# Mutating a minibinder against a bacterial ABM domain

The surface this binder covers has two parts: a helical stretch that mixes alanines and larger nonpolar side chains with glutamines, and neighbouring strands that carry aromatic and acidic residues. It belongs to a bacterial ABM domain-containing protein, and the binder is a helical miniprotein of 92 residues.

Target sequence: MTIDHGFHATMTAQPGRGDELIRLLLAAPSLKNEDCVVFLVGRSASDSDVVHVTEGWTTPEAHSAFFATAEAQALVAQLQPLLAGESVYTDEVPVGGKAAL

Starting binder: SLAGERISISEALGIARQILEESSFYGRDDASPERVRRLRREVVEALAELERRATDPADRRLARELREEVARMENPSARFLATMLAALRRAQ

At the start, helix 1 of the binder lies along the target's helical stretch, with F25 reaching a hydrophobic patch around target M11, V76 and L79. Helix 4 covers target S64, F67 and A68. Binder R28 and R79 form salt bridges with target E86 and D91, respectively.

Every structure and outcome here is computed, not measured in an assay. Each candidate is built on and compared with the parent sequence, meaning the best design so far.

## 1. Q18L/S24E

Following Q18L/S24E, the complex is predicted to be more stable. In helix 1, L18 rests against target Q73 as the glutamine did, now with a wholly nonpolar side chain. S24 has a hydrogen bond to target Q80, whereas E24 only grazes it. Either mutation could be responsible, and both enter the parent sequence.

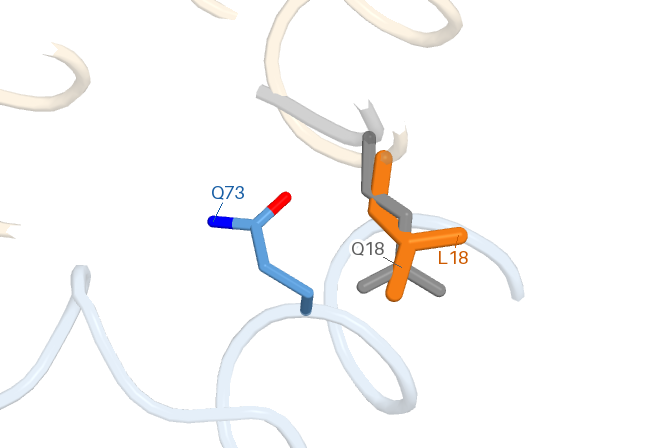
Q18L beside target Q73, with the old side chain in gray, the new one in orange and target residues in blue. Here and below, any dashes link polar atoms that lie close in one sampled model; only those that persist from model to model count as bonds in the text.

## 2. L2K

Here's what L2K does in the model: it leaves affinity about the same. In the N-terminal loop, leucine lies against target E61 and A62, while lysine only brushes target T69. New packing of binder A3 on target A65, and binder R90 on target A68, may compensate. The parent sequence keeps L2.

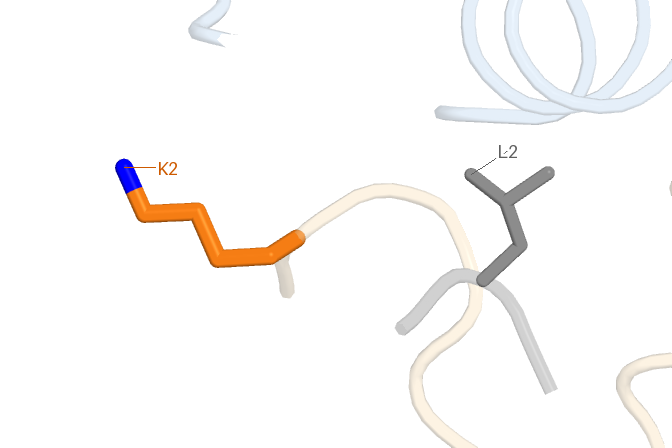
L2K, with the old binder laid onto the new pose and no target residue near enough to draw.

## 3. E22N

With E22N introduced, predicted affinity rises. The glutamate in helix 1 leans on target V76 and Q80. Asparagine keeps the V76 contact, adds target A77, and hydrogen-bonds to both the backbone and side chain of target Q73. Binder L18 and F25 also gain packing on target A70 and Y89, respectively. A neutral side chain plausibly suits this partly nonpolar spot better than a charged one. N22 is carried forward.

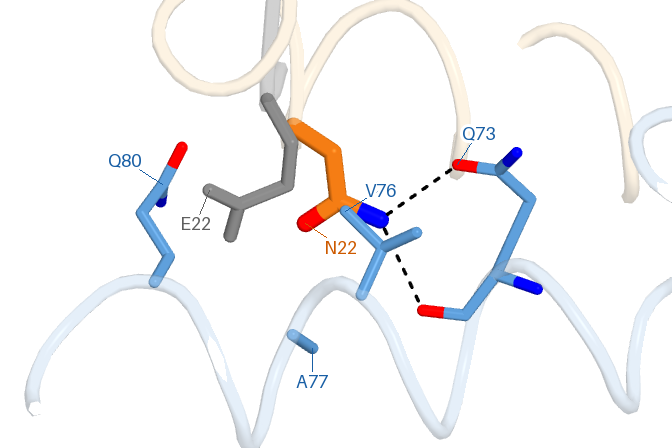
E22N with target Q73, V76, A77 and Q80.

## 4. L18W

Next is L18W, and the predicted call is much weaker binding. Leucine fits against target A70 and Q73, but with tryptophan the binder cannot be placed reliably on the target. The large indole may not fit, though there are no trustworthy contacts to confirm that. L18 stays.

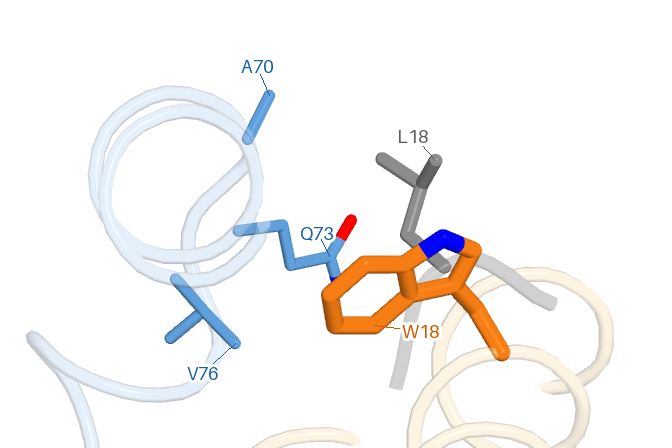
L18W with target A70, Q73 and V76.

## 5. A87W

With A87W present, the binder's hold is expected to loosen sharply. The alanine's methyl group sits against target A68, where helix 4 meets the target. The mutant has no dependable modelled arrangement, so crowding at this close approach is only an inference. The mutation is dropped.

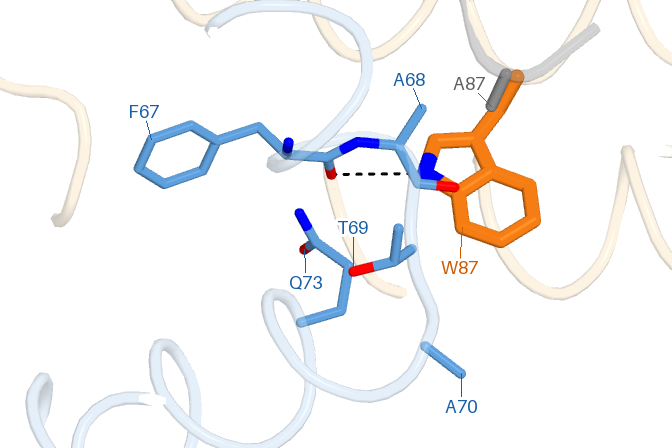
A87W with target F67, A68, T69, A70 and Q73.

## 6. L18F/F25Y

For L18F/F25Y, the predicted outcome is a large loss of affinity. F18 keeps target Q73 but trades A70 for A74 and A77. Y25 still meets target V76, L83 and Y89, and adds a backbone hydrogen bond to Y89, but loses M11 and L79. Its hydroxyl may be unwelcome in that hydrophobic patch, although the bulkier residue 18 could also be to blame. Neither mutation is kept.

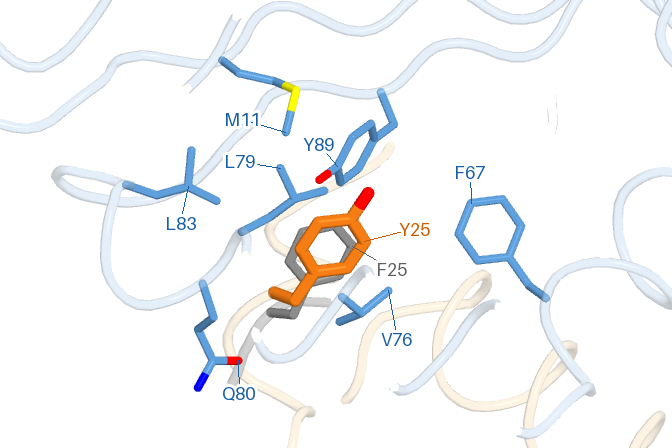
F25Y among target M11, V76, L79, L83 and Y89.

## 7. L18I

After L18I, the modelled complex is less stable. Isoleucine retains the contact with target Q73 but not with A70. It has leucine's size and branches closer to the backbone, which suggests that shape matters here as well as hydrophobicity. Leucine remains.

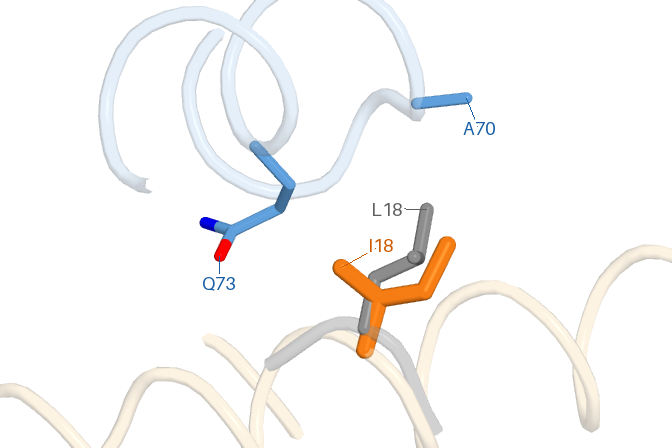
L18I with target A70 and Q73.

## 8. Y26L

What Y26L does to this binder is lower its predicted affinity. The tyrosine in helix 1 hydrogen-bonds to target Q73. Leucine, shorter and without a hydroxyl, only skims target F67 and Y89. Binder L18, N22 and F25 lose contacts too, so tyrosine may help seat the whole helix. Y26 is retained.

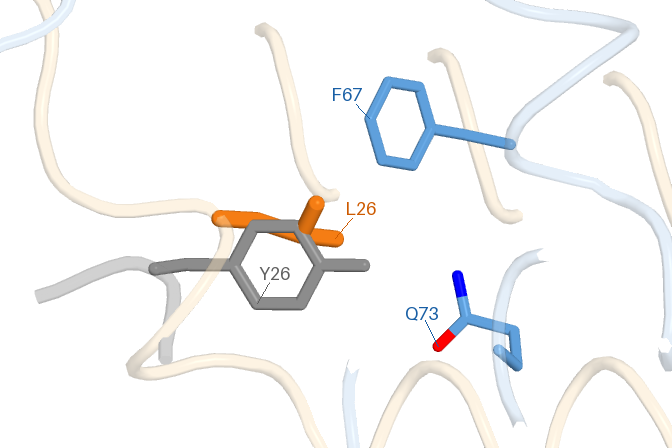
Y26L with target F67 and Q73.

## 9. N22K

Once N22K is introduced, computed affinity falls. Lysine still covers target V76 and A77, but hydrogen-bonds to Q80 in place of Q73. Binder L18 loses target A70, and binder F25 loses its backbone bond to target Q80 and its packing on Y89. As with the original glutamate, a long charged side chain seems a poorer match. The parent sequence is unchanged.

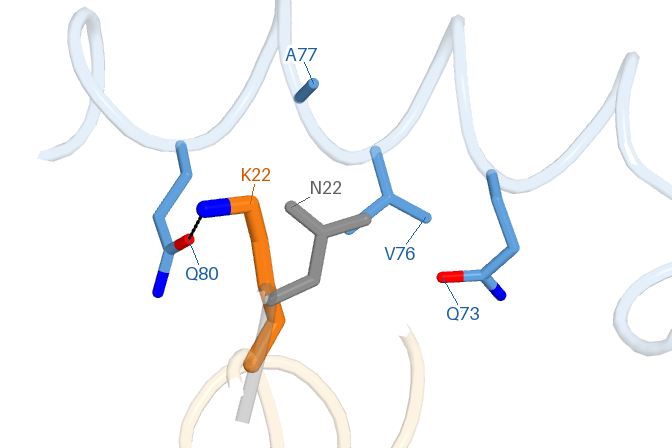
N22K with target Q73, V76, A77 and Q80.

## 10. I15M/T83N

Turning to I15M/T83N, the prediction is reduced binding. M15 in helix 1 touches target A68, T69 and A70, as isoleucine does, and N83 in helix 4 stays on target F67. Elsewhere, some contacts form, while binder L18 loses target A70 and binder F25 loses its bond to target Q80. These mixed changes do not explain the result or single out either mutation. Both are discarded.

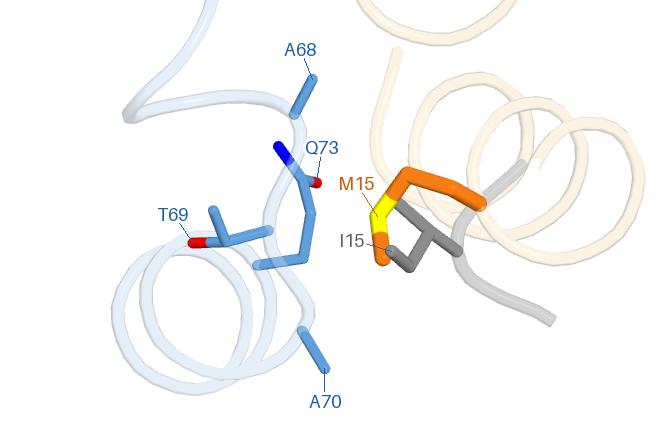
I15M with target A68, T69, A70 and Q73.

## 11. D30N

Provided D30N is present, the binder's hold is predicted to tighten. The aspartate, in the loop after helix 1, has no consistent contact with the target. Asparagine lies against target T90 and D91, hydrogen-bonds to the D91 backbone, and pairs its own backbone with that of Y89. Binder R28 also gains backbone bonds to target S87 and Y89.

Removing a negative charge near target D91 probably lets the loop settle along the strand, with the amide supplying a hydrogen-bond donor. N30 joins the parent sequence.

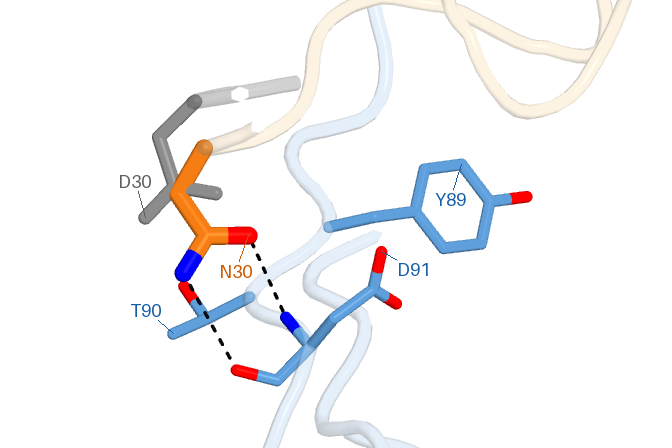
D30N with target Y89, T90 and D91, the old binder laid onto the new pose.

## 12. E24L

The predicted outcome for E24L is a loss of affinity. Leucine preserves the backbone hydrogen bond to target Q80 and adds packing against it, so the local contacts do not account for the decline. Among the shifts farther away, binder N30 stops packing on target D91. E24 stays.

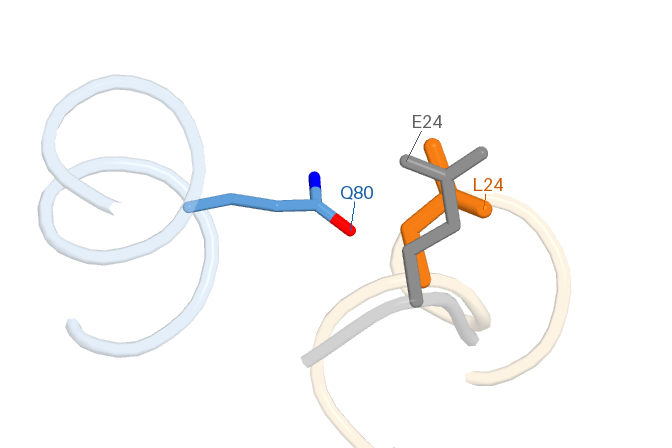
E24L beside target Q80.

## 13. N30H

Following N30H, the computed complex is less stable. Histidine touches only target T90, giving up the backbone pairing with Y89 and the contacts with D91. Removing the original aspartate's charge is apparently not enough: the compact amide seems to fit the strand in a way the ring does not. N30 is kept.

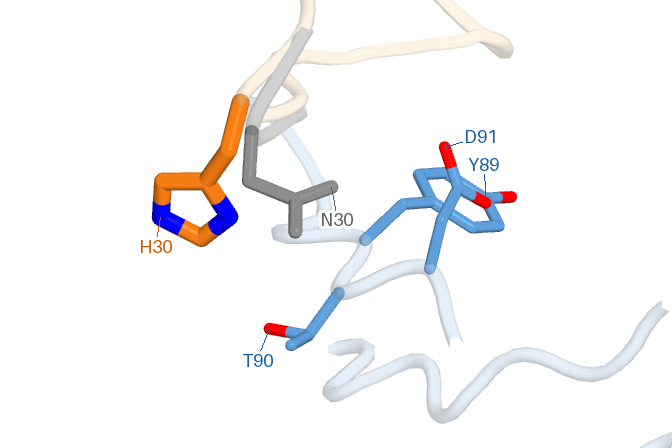
N30H with target Y89, T90 and D91.

## 14. N22Y

Here's the modelled effect of N22Y: affinity is roughly unchanged. Tyrosine gives up the hydrogen bonds to target Q73 and spreads over V76, A77 and Q80, while binder N30 loses its backbone pairing with target Y89. Packing by the neutral ring may offset these losses, so the Q73 bonds from this position appear replaceable. The parent sequence keeps N22.

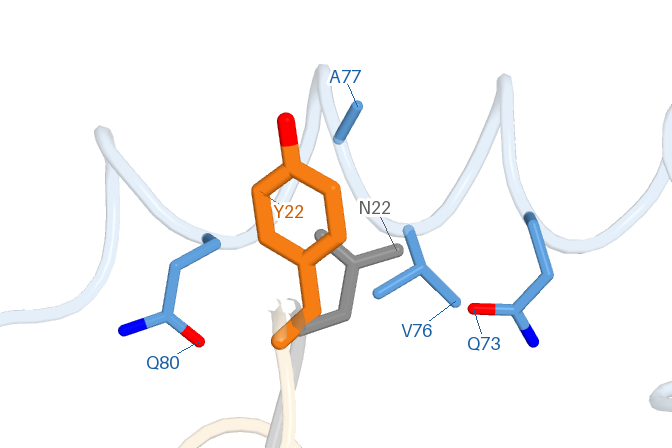
N22Y with target Q73, V76, A77 and Q80.

## 15. R79K

With R79K in place, predicted affinity drops. Lysine in helix 4 maintains the salt bridge to target D91 and the contact with F7, but misses Y89. Binder N30 also loses some of its grip on the strand. Charge alone seems insufficient, and arginine's flat guanidinium group may suit these aromatic neighbours better. R79 remains.

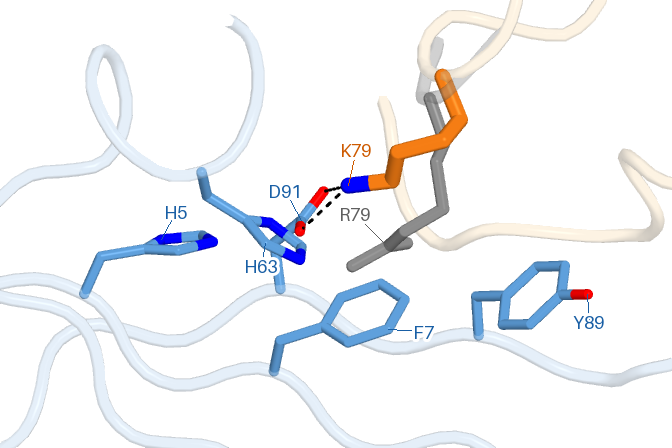
R79K with target H5, F7, H63, Y89 and D91.

## 16. N22H

Looking at N22H, the predicted call is little change in binding. Like asparagine, histidine hydrogen-bonds to target Q73 and rests on V76 and A77. The bond to the Q73 backbone goes, as do binder F25's contacts with target M11 and Q80, without evident cost. Histidine is mostly uncharged, which fits the pattern at this position. The mutation is not adopted.

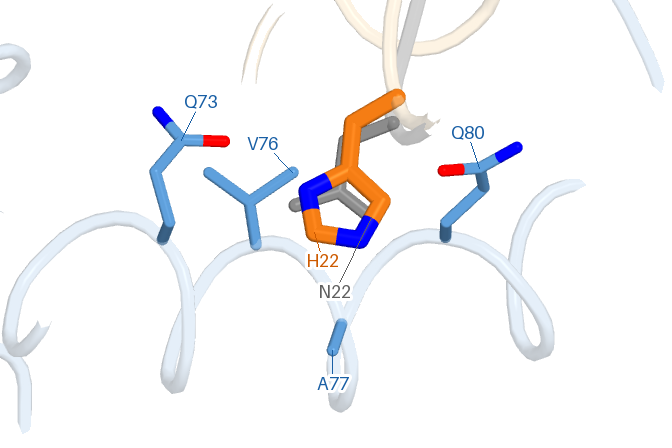
N22H with target Q73, V76, A77 and Q80.

## 17. G27P

Given G27P, the binder's hold is expected to loosen greatly. Glycine, just past helix 1, makes only glancing contact with target E86 and S87. Proline gains packing on target Y89, but binder R28 loses its salt bridge to target E86, and binder F25 its backbone bond to target Q80. Proline's ring probably forbids a loop shape that glycine allows. G27 stays.

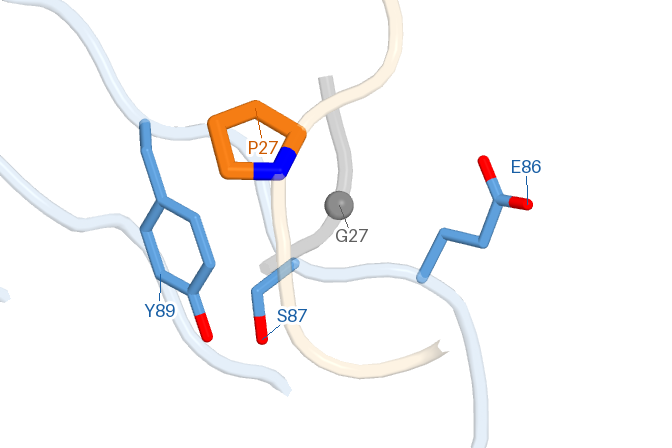
G27P with target E86, S87 and Y89.

## 18. R90G

For R90G, the prediction is essentially no change in affinity. Glycine removes a hydrogen bond from helix 4 to the backbone of target A68, and packing on A68 passes from binder A87 to binder T83. The arginine's bond appears to contribute little. The parent sequence still keeps R90.

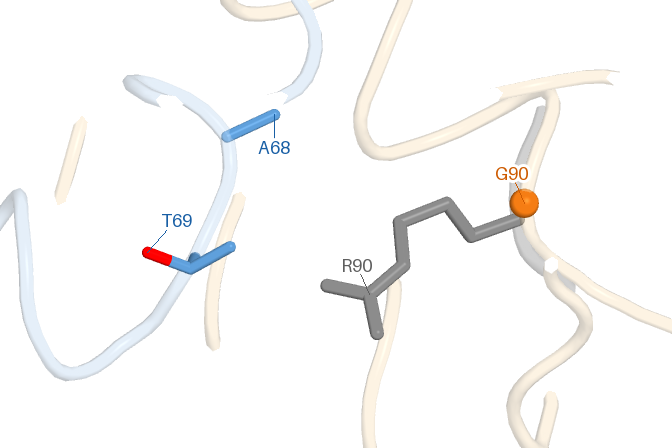
R90G with target A68 and T69.

## 19. A82N

After A82N, the modelled complex is about equally stable. Both side chains hardly reach target S64 from helix 4, so there is likely room for the amide but little for it to do. Binder N30 loses its packing on target D91 with no clear penalty. The mutation is not carried forward.

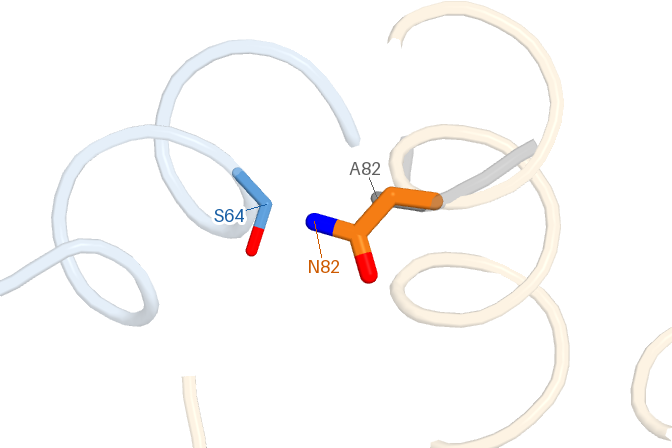
A82N beside target S64.

## The resulting design

The best design is candidate 11, which carries Q18L/E22N/S24E/D30N. Its interface is confidently modelled, and it is predicted to bind far better than the starting binder.

Final binder: SLAGERISISEALGIARLILENSEFYGRDNASPERVRRLRREVVEALAELERRATDPADRRLARELREEVARMENPSARFLATMLAALRRAQ

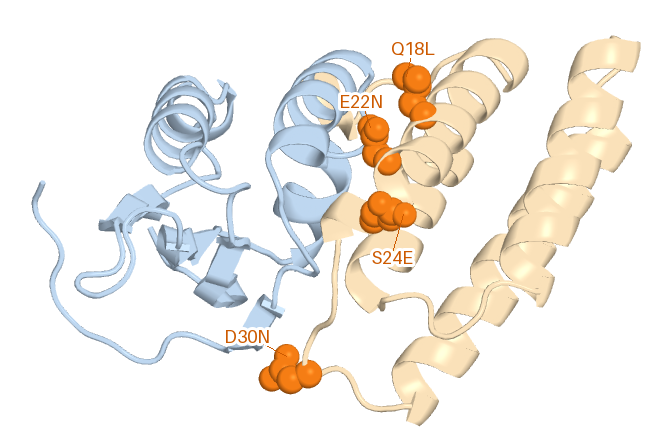
The final complex, with the target in pale blue, the binder in pale orange and the side chains that differ from the start as orange spheres.

## What this target wants from a binder

Along the target's helical stretch, the predictions favor leucine at binder position 18 and a hydrogen-bonding tyrosine at 26, both facing target Q73. Position 22 does best uncharged, with asparagine, histidine and tyrosine faring alike, and glutamate beats leucine at 24. Binder I15 and F25 supply nonpolar packing, though each is mutated only alongside another residue.

Along the strands, they favor a binder loop that pairs with the target's backbone: glycine at 27, R28 reaching target E86, and a small neutral amide at 30. From helix 4, arginine at 79 serves both target D91 and the aromatic F7 and Y89. Binder positions 2, 82 and 90 tolerate the mutations tried.

The largest predicted losses argue against tryptophan at binder position 18 or 87, proline at 27, and the L18F/F25Y pair. The predictions also disfavor charge at 22, aspartate or histidine at 30, and even the conservative-looking L18I and R79K.